Swapping residues in a minibinder against a thioesterase

The target is a thioesterase/thiol ester dehydrase-isomerase from Pezizomycotina: MGGLHGGAVALIFDITTSTAIIALSQPGFWDAGHVSRNLNCTYLRPVVEGQKILVESEVVTLGKRMAMTRAVIKTEDGKVCCTCEHGKVAVGGPGM

The starting binder, 93 residues long: QFRLRTEIDNDGIKFSLIKRKRKKKDDDDDDDDDDDDAIVSGQFDLNTNNIDKIISELRILQRAVRQLVREVEDEDLSDEELQAKFEEILKQQ

The two are predicted to dock like this:
Amino acid sequence: MGGLHGGAVALIFDITTSTAIIALSQPGFWDAGHVSRNLNCTYLRPVVEGQKILVESEVVTLGKRMAMTRAVIKTEDGKVCCTCEHGKVAVGGPGM
Amino acid sequence: QFRLRTEIDNDGIKFSLIKRKRKKKDDDDDDDDDDDDAIVSGQFDLNTNNIDKIISELRILQRAVRQLVREVEDEDLSDEELQAKFEEILKQQ
């Protein structure tokens, strides 16, 4: 059965967890880019292309330089397909 | 604390940016006006069988969120005003 590749899943997580951080940003606080310290995916069930899925991402901790985020991909009926933990580091100012 | 909820299916991508309280068992007000309500939401109409399109739309969402945060930096907007501004930003993408 065809499904999303693990790389595509990881990219979806990267974007959605990063967007959750961006929603909390302010000038001088997580607004000049950030880089991954780690992105850890656990693949439990295939994500079938065309299936309705729910991607929920959230910021777990957000300090001045370090953030931890989590995300999950679930089916509509609540079965967990994949999980992600994504640690990020803020890039300071324009100079990085 | 924010959560980003994204639903992806054959009808497109629906998303919500949800503001959550710290949500400890606190007897402050226990009002649920802002518990699970999205402060920003929207939808991209696309077929989810195309991973490249999914990724492209998620990047558009990210850019729109970044622009929203920058444009409302010092303003105390209502949820309705935030939603209206976000919809305007999405149209610019």
């Amino acid at each position: 059965m065809g499904g999303l590749h693990g790389g595509a899943v990881a990219l979806i997580f990267d974007i959605t967890t990063s967007t959750a951080i961006i929603a909390l940003s302010q000038p001088g606080f997580w607004d000049a880019g950030h880089v991954s310290r780690n992105l850890n995916c656990t693949y439990l069930r295939p994500v079938v292309e065309g299936q309705k899925i729910l991607v929920e991402s959230e910021v777990v901790t957000l300090g001045k330089r370090m953030a931890m985020t989590r995300a999950v991909i679930k089916t509509e009926d609540g079965k967990v397909c994949c999980t992600c933990e994504h640690g990020k580091v803020a890039v300071g100012g324009p100079g990085m | 604390q924010f959560r980003l909820r994204t639903e992806i299916d054959n009808d497109g991508i629906k998303f919500s940016l949800i503001k959550r309280k710290r949500k400890k068992k606190d007897d402050d007000d226990d009002d649920d006006d802002d518990d699970d309500d999205a402060i920003v939401s929207g939808q991209f109409d696309l077929n989810t069988n195309n991973i490249d399109k999914i990724i492209s739309e998620l990047r558009i969402l990210q850019r729109a969120v970044r622009q929203l945060v920058r444009e409302v930096e010092d303003e105390d907007l209502s949820d309705e005003e935030l939603q209206a501004k976000f919809e305007e930003i999405l149209k610019q993408q």

All structures and effects of sequence changes here are computed predictions, not measurements.

1. Are the binder swaps F2->L + N10->R + V69->A predicted to be favourable or unfavourable for binding? Result: Favourable, so this candidate becomes the current lead. F2 packed only against target L24, whereas L2 also reaches A20 and A23 and forms a backbone hydrogen bond with target V59. R10 only grazes target G50, and A69 loosens its contact with target A23. Leucine's fit may explain the gain, though no swap is tested alone.

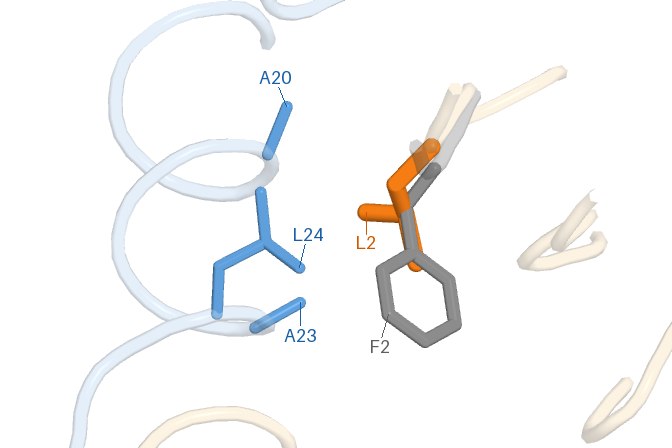
F2->L beside target A20, A23 and L24, with the old side chain gray, the new one orange and target residues blue. Only one of the repeated predictions is pictured each time, with dashes for its possible hydrogen bonds; the text follows the consensus of the predictions, so the two can differ.

2. Is E7->D predicted to improve on the current lead? Result: No, a step backward. Binder E7 forms a salt bridge with target K52 and rests against L54. Aspartate keeps the charge but is one carbon shorter, and it holds neither contact. The binder shifts, and its R5 loses a salt bridge to target E56. Reach seems to matter as well as charge.

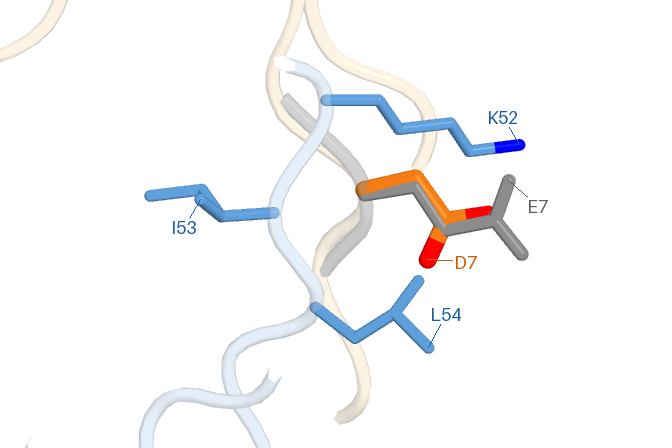
E7->D with target K52, I53 and L54.

3. Does E7->Y + I55->V + L58->H retain, exceed or fall short of the current lead's predicted binding? Result: It falls far short. Y7 keeps target L54 but loses the salt bridge. The smaller V55 holds target L11 but releases I12 and I15, while H58 gives up target I12 and hydrogen-bonds to T19. The binder shifts, plausibly because both electrostatic pairing and nonpolar packing suffer.

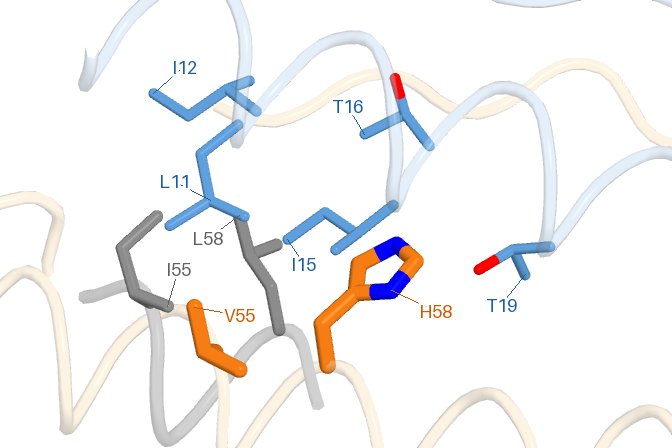
L58->H and I55->V with target L11, I12, I15, T16 and T19.

4. Does L2->F + T6->I + I8->V enhance predicted binding? Result: No, it reduces it. Restoring phenylalanine loses target A20 and the backbone bond to V59. I6 adds contact with target T16, and V8 retains its hold on target I53. The visible losses are at position 2, again suggesting that leucine fits better than a rigid ring.

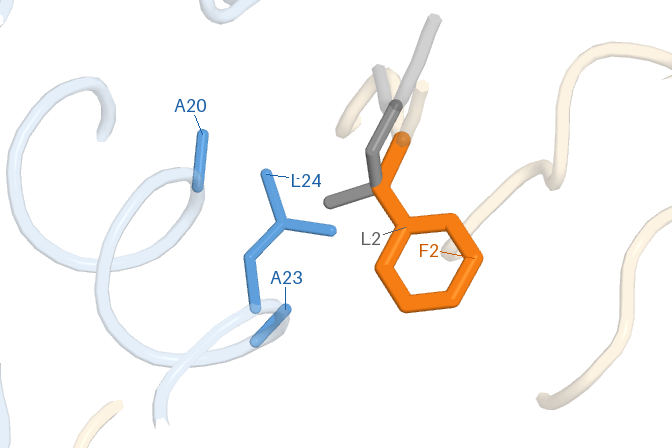
L2->F with target A20, A23 and L24.

5. Is T6->I + D9->Q + L58->V favourable or unfavourable for modelled binding? Result: Unfavourable. I6 again reaches target T16, and Q9 stays against target K52, though without a complementary charge. The shorter V58 keeps target I15 but loses I12 and T16, probably leaving the helix less well seated. Binder E7's salt bridge also disappears.

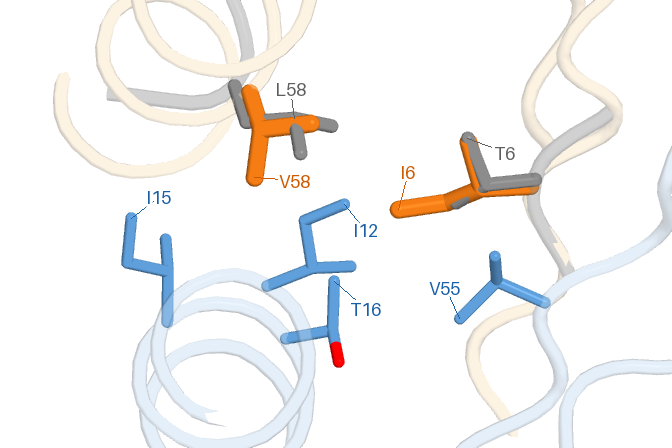
T6->I and L58->V with target I12, I15, T16 and V55.

6. Would R3->K + T6->V + R10->N be expected to improve on the current lead? Result: No, it is roughly equal, and the lead stays. K3 remains positive and beside target E58, and N10 settles against target G50. V6 preserves the hydrogen bond to target V55, which uses the backbone and so needs no threonine hydroxyl.

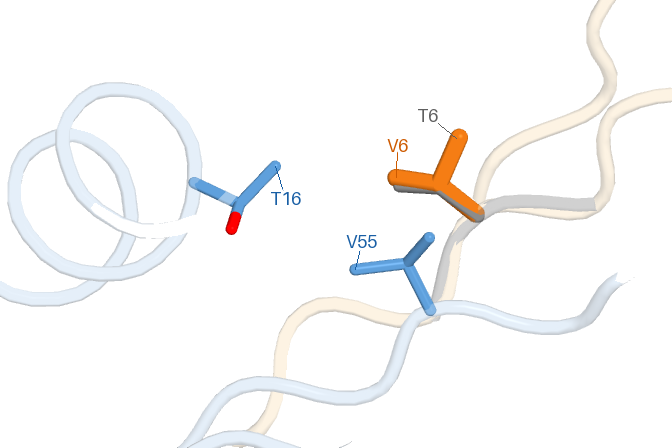
T6->V with target T16 and V55.

7. Is R5->Y + D9->G + N49->E predicted to retain, exceed or fall short of the current lead's binding? Result: It falls short. Y5 touches target E56 but cannot replace arginine's salt bridge, and it loses target L54. G9 hardly meets target K52. The binder's new E49 no longer contacts the target's E49 and G50, perhaps because like charges repel.

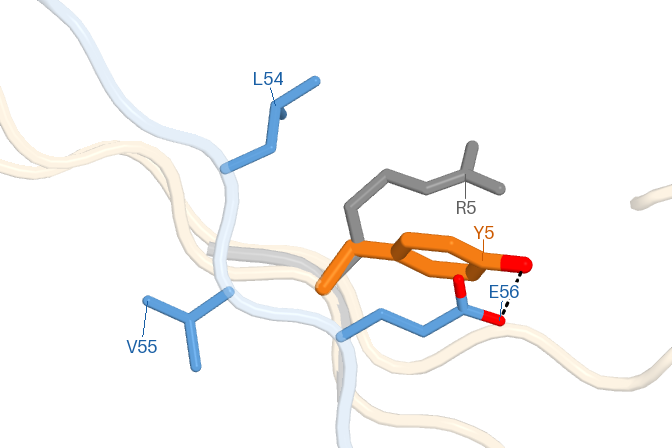
R5->Y with target L54, V55 and E56.

8. Does E7->R enhance binding in the prediction? Result: No, it reduces it. Arginine keeps neither the salt bridge to target K52 nor the contact with L54. The binder shifts, and its L2 loses the backbone bond to target V59. A positive side chain is probably a poor neighbour for that lysine.

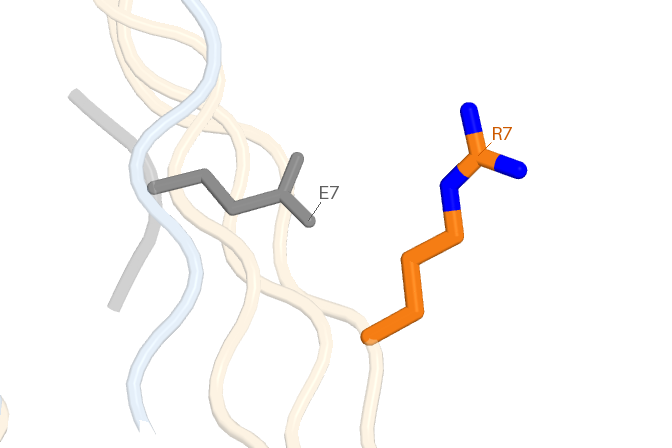
E7->R, with the old binder laid onto the new pose and no target residue close enough to draw.

9. Does Q1->F + L4->Q + R59->Y look favourable or unfavourable for computed binding? Result: Unfavourable. Binder L4 lay against target T16 and T19 and made a backbone hydrogen bond with S57. Polar Q4 keeps none of this, making it the likeliest cause. F1 loses only a faint touch on target V59, and Y59 maintains contact with target I15.

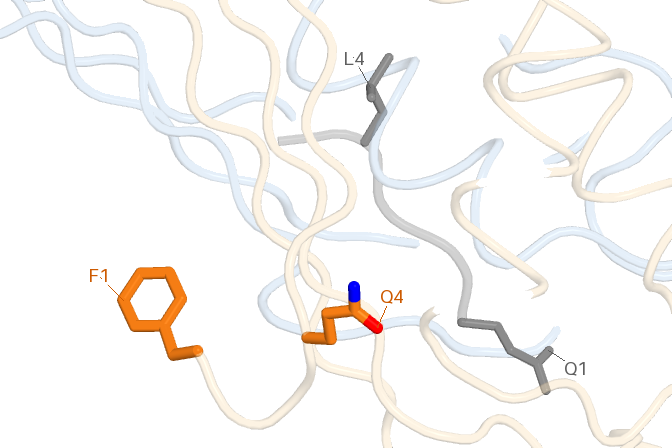
L4->Q and Q1->F, with the old binder laid onto the new pose and no target residue close enough to draw.

10. Is D9->Q + L17->N + R66->M a predicted improvement on the current lead? Result: No, a large step backward. Q9 leaves target K52 and N17 leaves target A23, while M66 stays on target I22. The binder moves, bringing its V40, Q43 and F44 onto the target. Replacing nonpolar L17 with asparagine may unsettle the original arrangement, but the swaps cannot be separated.

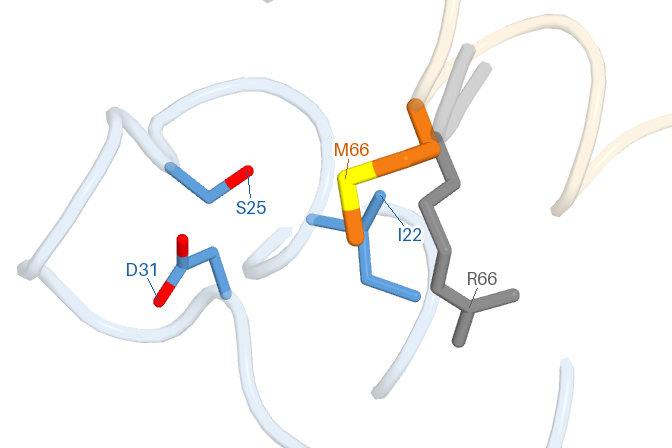
R66->M with target I22, S25 and D31.

11. Does D9->E + I13->M + D74->G retain, exceed or fall short of the current lead's modelled binding? Result: It roughly retains it, and the lead stays. None of the new residues contacts the target steadily. The binder shifts, its L2 leaving target A20, A23 and L24 while its A38 takes up A20 and L24. These replacement contacts may offset the losses.

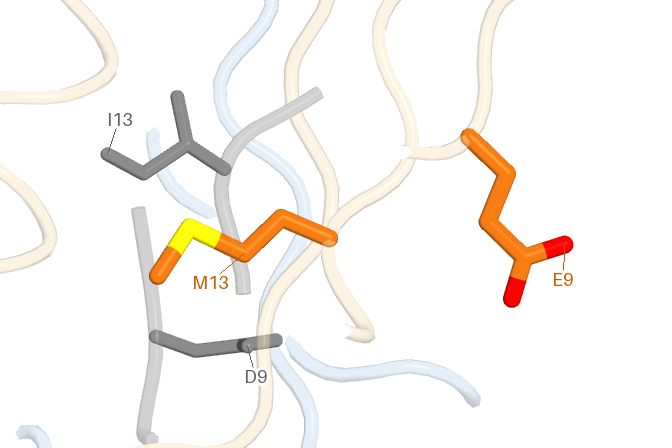
D9->E and I13->M, with the old binder laid onto the new pose and no target residue close enough to draw.

12. Is I8->R + I55->L + R59->Y expected to enhance binding? Result: No, it is expected to reduce it. R8 loses both the packing and the backbone bond with target I53. L55 keeps target L11 but, like valine earlier, misses I12 and I15, suggesting that isoleucine's shape matters. Y59 still touches target I15.

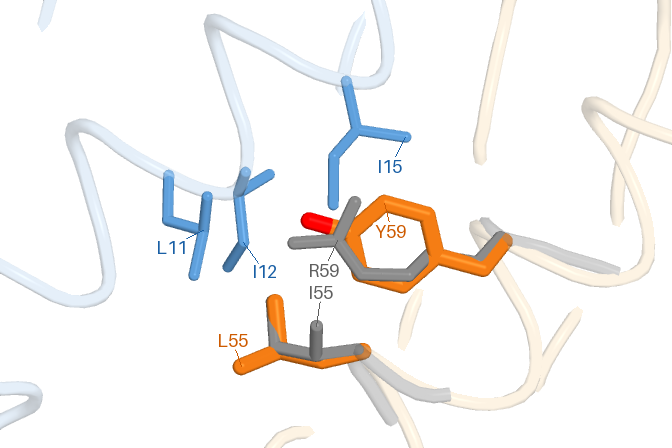
I55->L and R59->Y with target L11, I12 and I15.

13. Is I51->M + R59->M + Q62->S predicted to be favourable or unfavourable? Result: Unfavourable. M51 adds target I12 to its contacts with target L4 and A8, and M59 keeps target I15. S62 still hydrogen-bonds to target T19 but loses glutamine's bond to the I15 backbone and its packing against T19 and I22. Serine is probably too short to do all these jobs.

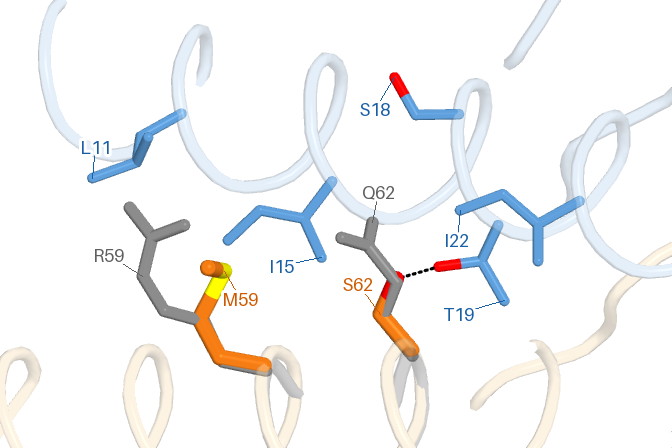
Q62->S and R59->M with target L11, I15, S18, T19 and I22.

14. Does the prediction make R5->K + L58->I + R66->Q an improvement on the current lead? Result: No, a step backward. K5 stays near target L54 and E56 but forms no salt bridge, despite its charge. I58 loses target T16, and Q66 keeps target I22. Even conservative swaps can apparently spoil the geometry.

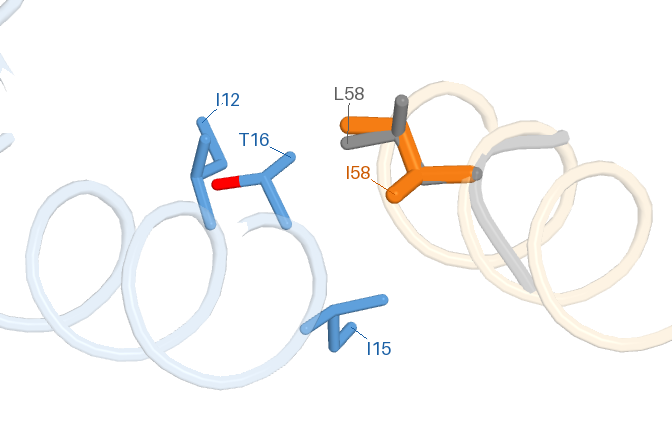
L58->I with target I12, I15 and T16.

15. Will T6->V + D36->F + R59->F retain, exceed or fall short of the current lead's predicted binding? Result: It exceeds it, and all three swaps are carried forward. V6 keeps the backbone bond to target V55, F59 takes over arginine's contact with target I15, and position 36 makes no steady contact before or after. A nonpolar ring may suit I15, but the contacts do not single out a cause.

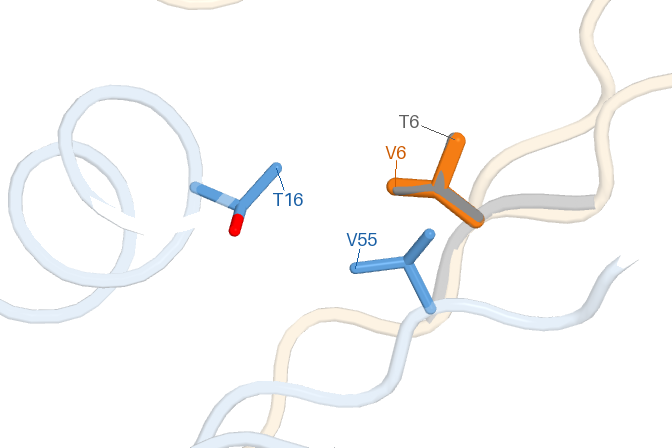
T6->V with target T16 and V55.

16. Does E7->A enhance modelled binding? Result: No, it reduces it. In the current lead, E7 only brushes target K52, I53 and L54, and alanine loses the touch on K52. The salt bridge is already absent, so the contacts explain little, though a looser attraction between opposite charges may still help.

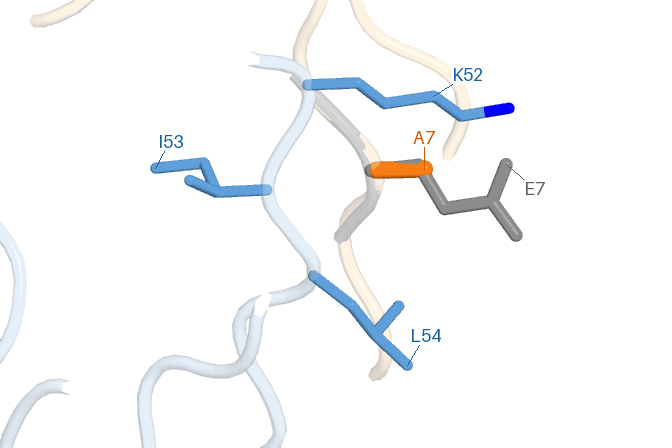
E7->A with target K52, I53 and L54.

17. Is D52->A favourable or unfavourable for predicted binding? Result: Favourable, and the candidate becomes the current lead. Neither residue contacts the target steadily, so contacts do not explain the gain. Position 52 lies in the binder's helix, which alanine may stabilize better than aspartate does.

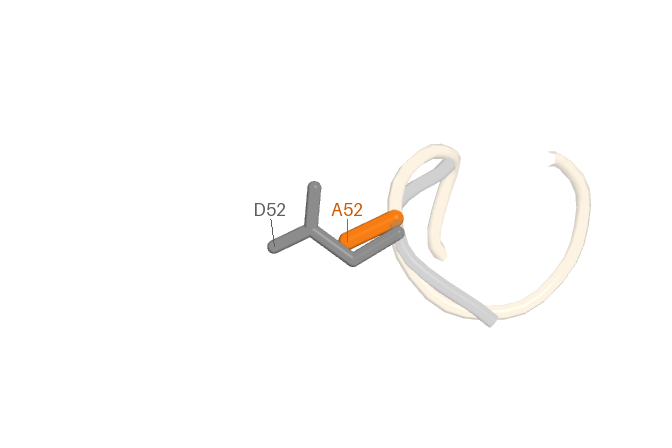
D52->A, with no target residue close enough to draw.

The best design overall is candidate 17, predicted to bind far better than the start, with a confidently modelled interface. It carries F2->L + T6->V + N10->R + D36->F + D52->A + R59->F + V69->A.

Its sequence: QLRLRVEIDRDGIKFSLIKRKRKKKDDDDDDDDDDFDAIVSGQFDLNTNNIAKIISELFILQRAVRQLAREVEDEDLSDEELQAKFEEILKQQ

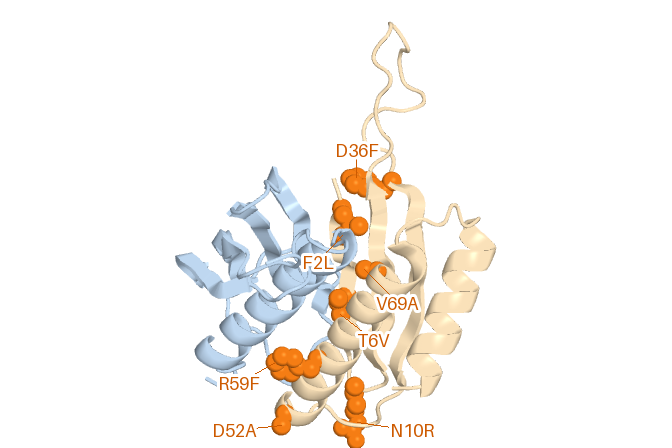
The final complex, with the target pale blue, the binder pale orange and side chains that differ from the start as orange spheres.

The predictions favor a binder that pairs a strand with the target's I53 to V59 strand and lays a helix across its A8 to A23 surface. On the binder's strand, they favor nonpolar L2, L4 and I8, which join V6 in making backbone hydrogen bonds. They also favor R5 opposite target E56 and glutamate at position 7, near target K52.

On the binder's helix, the predictions favor nonpolar I55, L58 and F59 around target L11, I12 and I15, and Q62, long enough to hydrogen-bond with both target T19 and the I15 backbone. Binder L17 and V65 cover target A23, and alanine is preferred at binder position 52.

The predictions argue against replacing binder E7, making positions 4, 8 or 17 polar, or shrinking or reshaping positions 55, 58 and 62. Only the preferences at positions 7 and 52 rest on single swaps, and the others are inferred from combinations.